User: A leucine on one of the target's strands lies where CDR1, CDR2 and CDR3 of a nanobody converge. The target is an Ig-like domain-containing protein from Chelicerata, possibly just one domain of it.

Target sequence: MNLPCDIQSTIPDDEVYLVLWYKDEIAMPIYSLDARRGKLGQARHASSEELTGRSFFSAKEHPAVLQIDRISLDDEGIYRCRVDFKKARTRHSAILVTVVGK

Starting nanobody: QVQLVESGGGSVQAGGSLRLSCAASGSTDDIRVMGWFRQAPGKEREGVAALLKRKGLAYYADSVKGRFTVSLDNAKNTVYLQMNSLKPEDTALYYCAAGAALVLSITKPEGWDYWGQGTQVTVSA

A model of the two together, with the target as the first chain:
């Protein structure tokens, strides 16, 4: 399952600093990509215990995607993507995920 | 086919309240989410609030959180948007929308299957 998040800046020569994923109203990110010390290819990835081993944020697609494998009913909900840039204002988006078959 | 009919728009002074309604009719069994978008002059249509029908889980844009409440009357297939503490910045054409996709952006209009005609909300200072 792929959750899209547009990480392309509207400003020339801009850079992505952070991509943070949240689920529902939980304040702790469920996934983070930290590119502040380098480029996207050298970014640090971290995930919550529930997503470890079955998630990956790929910046190679347009738009970029959070890939989540082995979907269960517990994965259903509202996912928020926060993108912090060097120059542009922080971008926010939200994706609804529903799961068939309960 | 699903039809969405909005009502409840109008003019109000800042600090006031309005309640929008959106009645859904037709083949609604596949609708998973209903929600509200708005479009201010010169701006893109943006998601304001959405409700996942199965769980009753709600989304709110940061700009309206704590002031707006989305709710659903399942018996009538009608979604409501209670708008409190209205600001001039809330002035926009408000659209009801419904979606059946399993993965759906709720901040952007792409991928939503059904739309209402829009109802104007004007908040004067």
């Amino acid at each position: 399952m792929n959750l899209p998040c547009d990480i392309q800046s509207t400003i020339p020569d801009d850079e992505v600093y952070l991509v943070l994923w949240y689920k529902d109203e939980i304040a702790m990110p469920i996934y983070s990509l930290d590119a502040r010390r380098g480029k996207l290819g050298q970014a640090r990835h971290a995930s919550s215990e529930e997503l470890t081993g079955r998630s990956f944020f790929s910046a190679k697609e347009h738009p970029a995607v959070l890939q989540i494998d082995r979907i269960s009913l517990d994965d259903e909900g509202i996912y928020r993507c926060r993108v912090d840039f060097k120059k542009a204002r922080t971008r926010h988006s939200a994706i609804l995920v529903t799961v068939v078959g309960k | 086919q699903v039809q969405l009919v909005e009502s409840g728009g109008g003019s109000v002074q800042a600090g006031g309240s309005l309640r929008l309604s959106c009645a859904a009719s037709g083949s609604t069994d596949d609708i998973r989410v209903m929600g509200w978008f708005r479009q201010a002059p010169g701006k893109e249509r943006e998601g304001v609030a959405a409700l996942l029908k199965r769980k009753g889980l709600a989304y709110y844009a940061d700009s309206v959180k704590g002031r707006f409440t989305v709710s659903l009357d399942n018996a009538k297939n009608t979604v409501y948007l209670q708008m409190n503490s209205l600001k001039p910045e809330d002035t926009a054409l408000y659209y009801c929308a419904a979606g059946a996709a399993l993965v759906l952006s709720i901040t952007k209009p792409e991928g939503w299957d059904y739309w209402g005609q829009g109802t104007q909300v004007t908040v004067s200072a």

How do they meet?

Advisor: All structures and outcomes here are computed predictions, untested by experiment. Numbering runs sequentially along each chain, without an antibody scheme. That leucine is target Leu96, and CDR3 pairs with its strand through backbone hydrogen bonds to target Ala94, Leu96 and Thr98. CDR1 touches the same strand, while CDR2 also reaches target Glu76, Ile78 and Arg80. Each round mutates the nanobody's best version so far, the template.

User: If L102I+V103L in CDR3 were the only difference from the start, would binding stay the same?

Advisor: No, it is predicted to decrease. Binder Ile102 keeps the leucine's contacts with target Thr98 and Val100, and binder Leu103 touches target Ile95 as well as Met1. The contacts don't explain the loss.

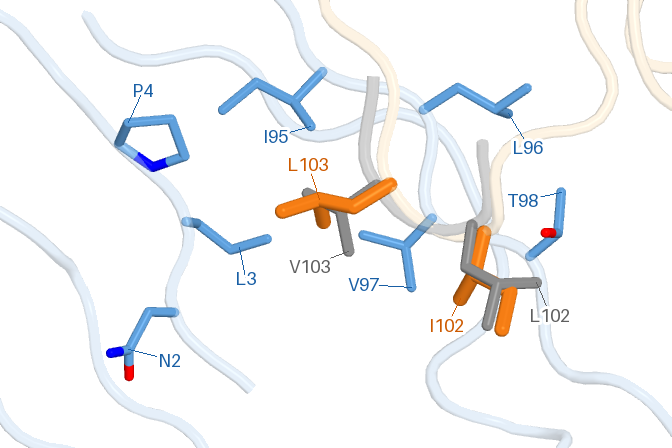
L102I+V103L near target Ile95, Leu96 and Thr98, with old side chains gray, new ones orange and target residues blue. In every panel, a dashed line is a polar contact in that particular model; the description keeps to bonds found in a majority of the models.

User: Is binding gained or reduced with L52I+P109L?

Advisor: Gained, in the prediction, so this becomes the template. In CDR2, Ile52 still rests against target Glu76 and Leu96 and adds Gly77 and Thr98, suggesting that its branching fits better. CDR3 position 109 stays off the target. Binder Tyr60 gains a backbone hydrogen bond to target Arg80, and binder Ile106 trades target Ile78 for Leu96. Neither mutation can be credited alone.

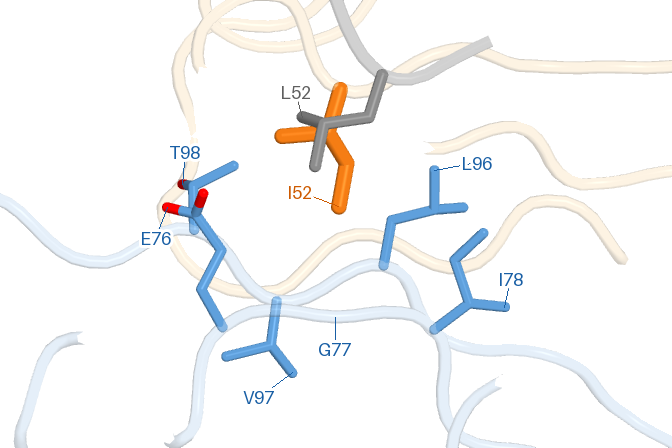
L52I beside target Glu76, Gly77, Leu96 and Thr98.

User: Is it correct that V33I+S105Q outperforms the template?

Advisor: No, it is predicted to underperform. CDR1's Ile33 extends from target Leu96 to Thr98, but CDR3's Gln105 gives up serine's hydrogen bond to the target Ala94 backbone and leans on target Pro4. Binder Thr107 and Tyr60 also lose hydrogen bonds. Glutamine may be too long for this spot.

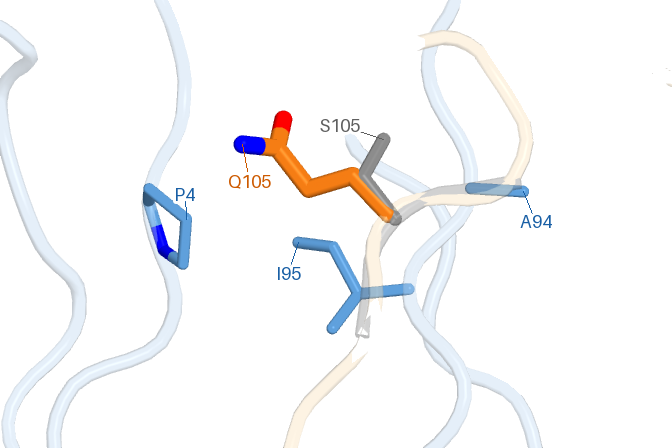
S105Q near target Pro4, Ala94 and Ile95.

User: Would Y59R alone leave binding unchanged?

Advisor: No, predicted binding falls sharply. CDR2's Tyr59 lies against target Ile78, Arg80 and Ala94; with arginine, the nanobody cannot be placed reliably. Losing the ring and bringing a positive charge near target Arg80 are both plausible causes.

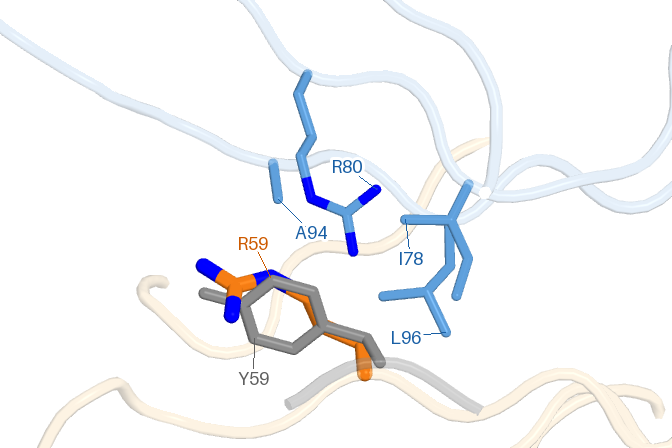
Y59R near target Ile78, Arg80 and Ala94.

User: Does L51F+Y59R+L102M+L104Y raise or lower binding?

Advisor: It lowers predicted binding greatly, and no dependable arrangement emerges. In the template, binder Leu51 grazes target Leu96, while binder Leu102 and Leu104 pair with the target strand. Y59R is this damaging by itself, so the other mutations can't be judged.

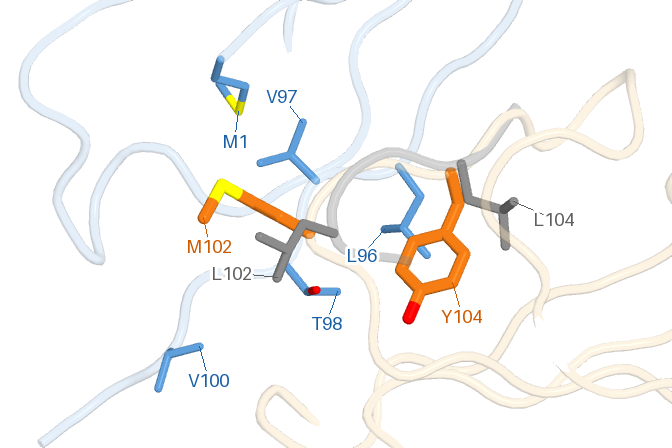
L102M+L104Y near target Leu96, Thr98 and Val100.

User: Does A58P outperform the template?

Advisor: No, predicted binding is on par. Alanine and proline at this CDR2 position each just brush target Ile78. Binder Tyr60 loses its hydrogen bond to target Arg80, apparently at little cost.

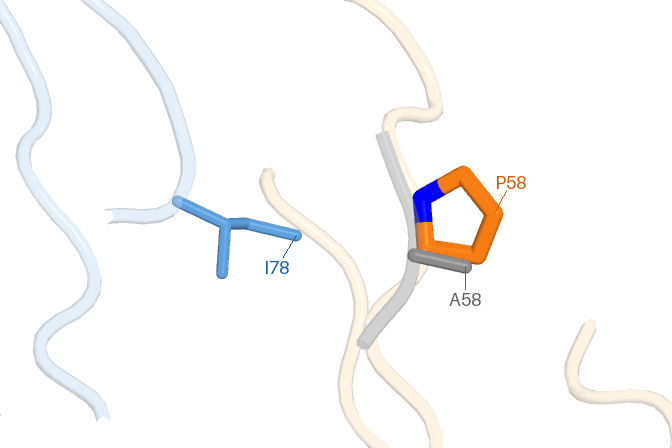
A58P beside target Ile78.

User: With A50L+S105Y, would binding remain the same?

Advisor: No, a large decrease is predicted. CDR2's Leu50 touches target Leu96 as alanine does. Binder Tyr105 exchanges serine's bond to target Ala94 for contact with Pro4, and binder Ile106 loses its backbone pairing with that alanine. CDR2 shifts too, letting go of target Arg80 and bringing binder Lys55 near the like-charged target Lys23. Added bulk at either position may pry the strands apart.

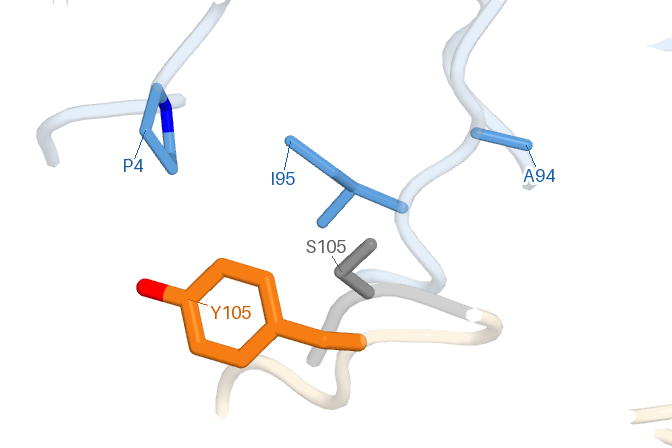
S105Y near target Pro4, Ala94 and Ile95.

User: Is binding gained or reduced with A50S+R54E+L102D+I106V?

Advisor: Reduced, as modelled. Binder Ser50 leaves target Leu96, and Glu54 forfeits arginine's salt bridge to target Glu76, where a negative charge is likely unwelcome. Binder Asp102 retains backbone pairing but loses a further bond to target Thr98, which gains one from binder Arg32. Binder Val106 keeps isoleucine's contacts, while Tyr60 and Thr107 lose hydrogen bonds. The blame can't be apportioned.

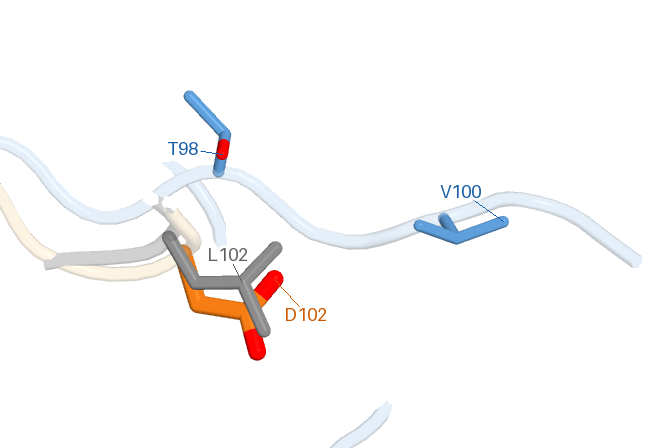
L102D near target Thr98 and Val100.

User: Does L102S+S105T+I106V+G111H, all in CDR3, outperform the template?

Advisor: Yes, it is predicted to, and it becomes the new template. Binder Ser102 keeps only the backbone pairing with target Thr98, and Val106 still holds target Ala94 and Leu96. Binder Thr105 drops serine's hydrogen bond and skims the surface, while His111 makes no lasting contact. Binder Arg32 now bonds to target Thr98 and binder Trp112 reaches Leu96, though the contacts with target Arg80 and Ser93 go. Compact side chains may help the loop settle, but no mutation is isolated.

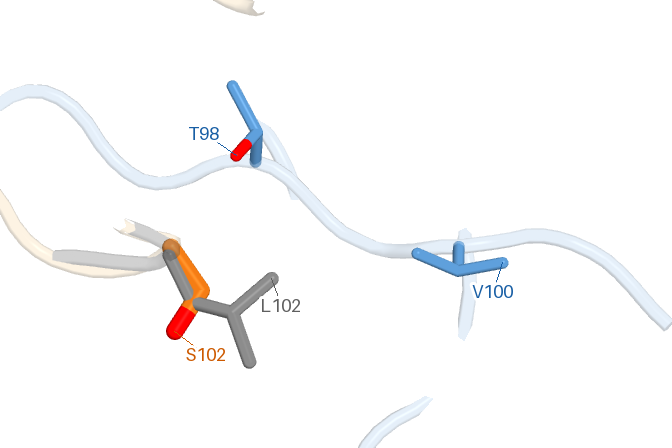
L102S near target Thr98 and Val100.

User: If L104V were the only difference, would binding stay the same?

Advisor: No, it is predicted to increase, and the template takes on Val104. Both residues pair through the backbone with target Leu96, so the contacts show no cause. Valine branches close to the backbone and favors extended strands, which may steady this stretch of CDR3.

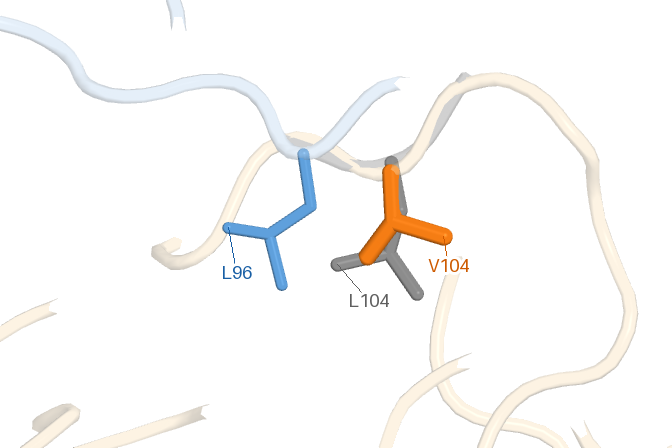
L104V beside target Leu96.

User: On this template, is binding gained or reduced with A58P?

Advisor: Neither; the prediction is about unchanged. Proline, like alanine, only grazes target Ile78, so this CDR2 position seems peripheral.

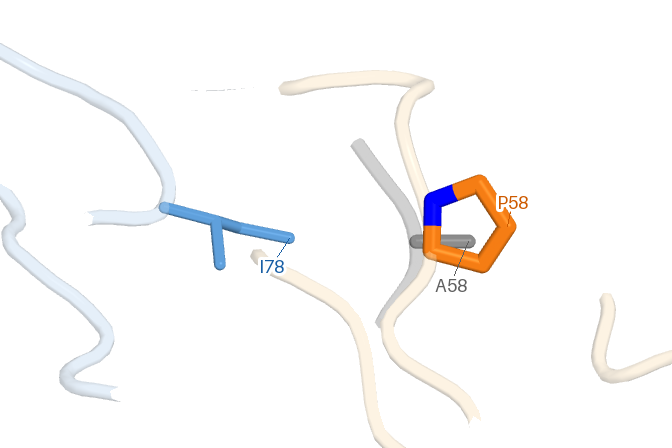
A58P next to target Ile78.

User: Is it correct that A100V outperforms the template?

Advisor: No, computed binding is on par. Neither residue at this CDR3 position holds on to the target, so the extra hydrophobic surface probably goes unused.

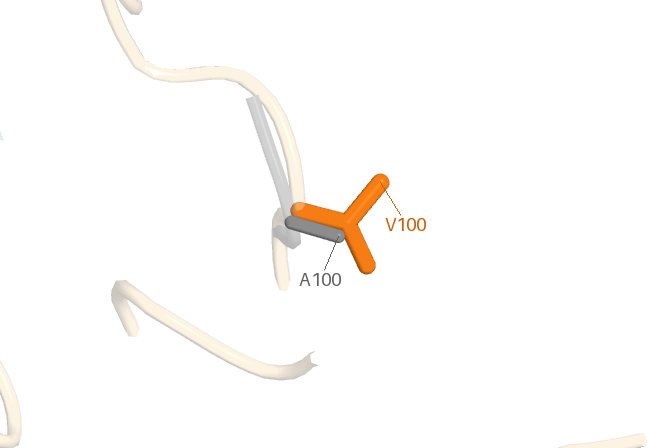
A100V, with no target residue close enough to draw.

User: Would binding hold steady with A100G+S102L+V104L+D113A?

Advisor: No, it is predicted to drop steeply. The leucines preserve backbone pairing with target Thr98 and Leu96, and binder positions 100 and 113 remain out of contact. Despite some new CDR2 contacts, binder Arg32 loses its bond to target Thr98 and binder Trp112 leaves Leu96. Undoing L104V probably accounts for part of the drop.

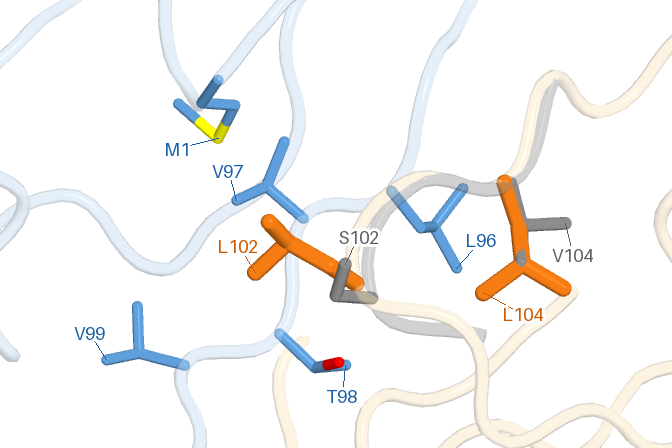
S102L+V104L near target Leu96, Val97 and Thr98.

User: Is binding gained or reduced with R54K+L57Y+A58P+Y59R in CDR2?

Advisor: Greatly reduced, in the prediction. Binder Arg54 forms a salt bridge with target Glu76 and a hydrogen bond to the Val99 backbone; lysine, lacking that broad charged head, keeps neither. Binder Tyr57 turns light contact into packing against target Asp24, Glu76, Gly77 and Ile78, Pro58 stays marginal, and Arg59 touches target Ile78 as well as Ala94. More contact doesn't compensate, and R54K and Y59R are the likeliest culprits.

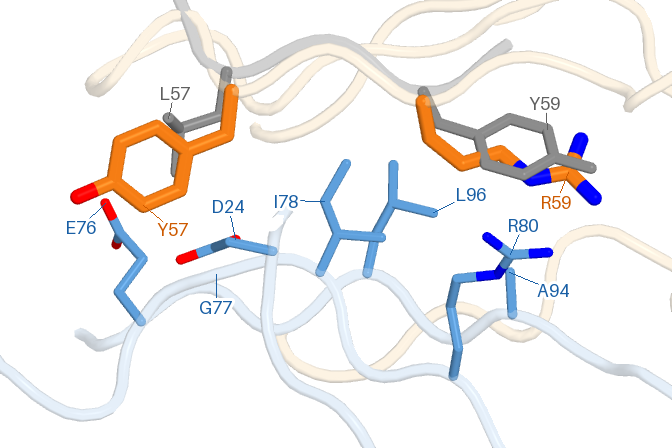
L57Y+Y59R near target Asp24, Glu76, Ile78 and Arg80.

User: Does R32S+V33A+Y59E+V106L outperform the template?

Advisor: No, it is expected to underperform. Binder Ser32 keeps arginine's contacts with target Thr98, and Glu59 gains a salt bridge to target Arg80. But binder Ala33 and Trp112 lose target Leu96, Val103 loses target Met1, and Leu106 comes away entirely, backbone pairing included. Uncovering the hydrophobic patch probably outweighs the new charge pair.

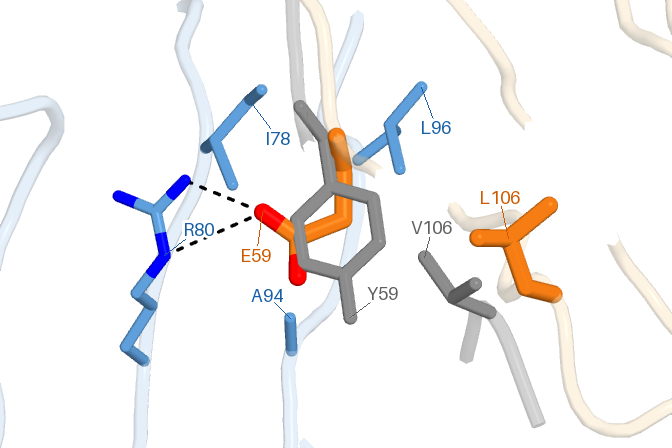
Y59E+V106L near target Ile78, Arg80, Ala94 and Leu96.

User: If S102L+V104L were the only difference, would binding remain the same?

Advisor: No, predicted binding decreases greatly, even without A100G and D113A. Backbone pairing persists, with an added bond to target Thr98 and added packing on Leu96 and Arg80, yet binder Arg32 again loses its hydrogen bond to that threonine. The drop exceeds what L104V gains, suggesting that Ser102 matters too, perhaps by leaving room for Arg32.

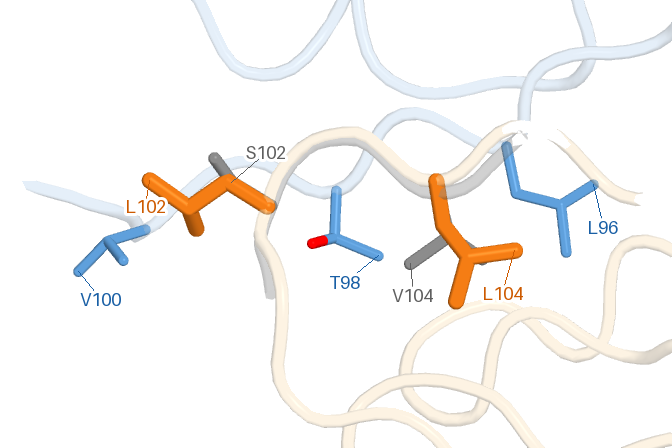
S102L+V104L near target Leu96, Thr98 and Val100.

User: Does D30S raise or lower binding?

Advisor: Neither, as computed. This CDR1 position has no stable contact with the target either way, so its charge seems dispensable.

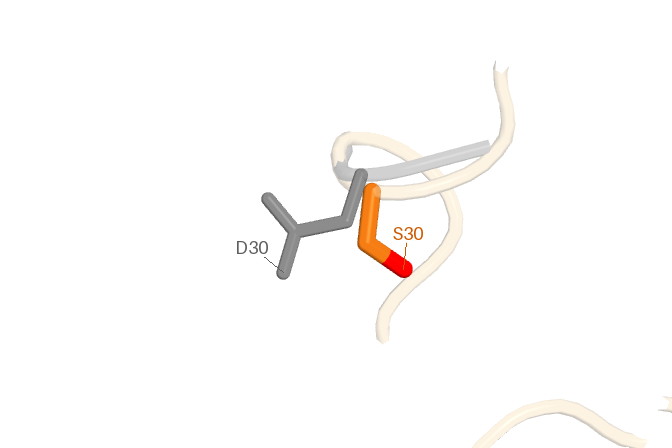
D30S, with no target residue near enough to show.

User: Is it correct that D29S+A101R outperforms the template?

Advisor: No, they are predicted to be on par. CDR1 position 29 stays off the target, and CDR3's Arg101 skims target Thr98 just as alanine does. Binder Lys55 gains a hydrogen bond to the target Leu73 backbone, with no evident benefit.

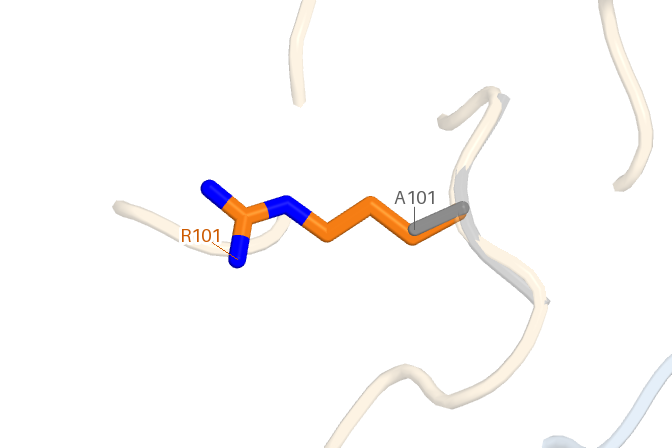
D29S+A101R at position 101, with no target residue close enough to draw.

User: Would T105I+W112F in CDR3 leave binding unchanged?

Advisor: No, a large fall is predicted. Binder Ile105 presses on target Pro4 and Ile95, which threonine only brushes, while Phe112 loses tryptophan's contact with target Leu96. Binder Ile52 regains that leucine, but Arg32 loses its bond to target Thr98. Crowding at 105 and the smaller ring at 112 could each contribute.

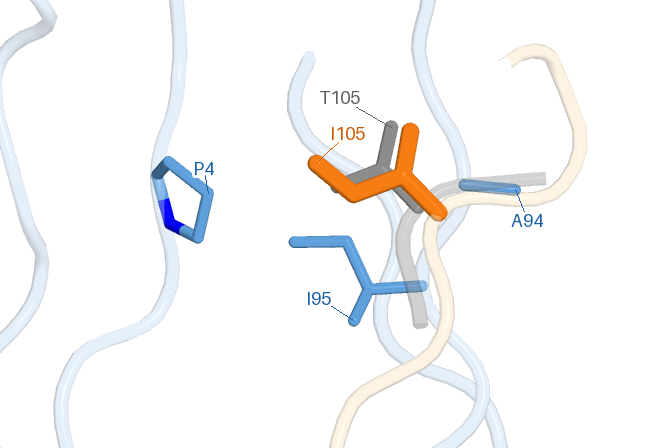
T105I near target Pro4, Ala94 and Ile95.

User: Which design is best overall?

Advisor: The template carrying L52I+L102S+L104V+S105T+I106V+P109L+G111H. It is predicted to bind far better than the start, with a confidently modelled interface.

Final nanobody: QVQLVESGGGSVQAGGSLRLSCAASGSTDDIRVMGWFRQAPGKEREGVAALIKRKGLAYYADSVKGRFTVSLDNAKNTVYLQMNSLKPEDTALYYCAAGAASVVTVTKLEHWDYWGQGTQVTVSA

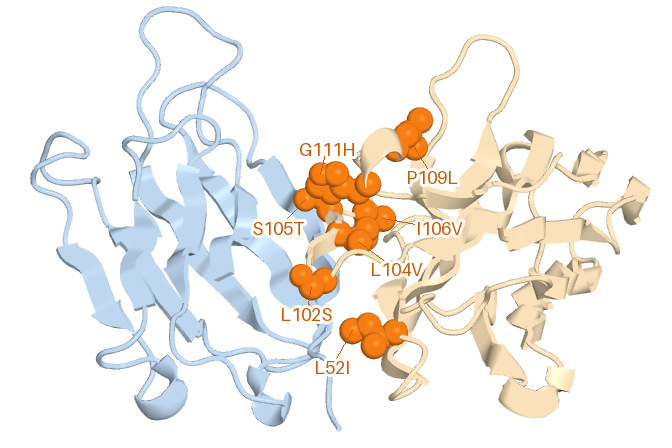
The final complex, with the target pale blue, the binder pale orange and side chains that differ from the start as orange spheres.

User: What does this target want from a binder?

Advisor: The predictions favor a CDR3 that pairs with target Thr98, Leu96 and Ala94 through compact residues: serine at binder position 102 and valine at 104 and 106. Val104 has the clearest support, since its predicted gain comes from a single mutation. Binder position 105 seems to suit serine or threonine, as every variant with something larger there fares worse, though always alongside another mutation.

Around that strand, the predictions favor hydrophobic cover for target Leu96 from binder Val33, Val106 and Trp112, with Val103 against target Met1 and Arg32 hydrogen-bonded to target Thr98. In CDR2, they favor Ile52 against target Glu76, Gly77 and Thr98, Arg54 in a salt bridge with that glutamate, and Tyr59 over target Ala94. Binder positions 29, 30, 58, 100 and 101 tolerate the substitutions tried.

They disfavor arginine at binder position 59, leucines at 102 and 104, and combinations that break the Glu76 salt bridge or the strand pairing, even when those add contacts elsewhere.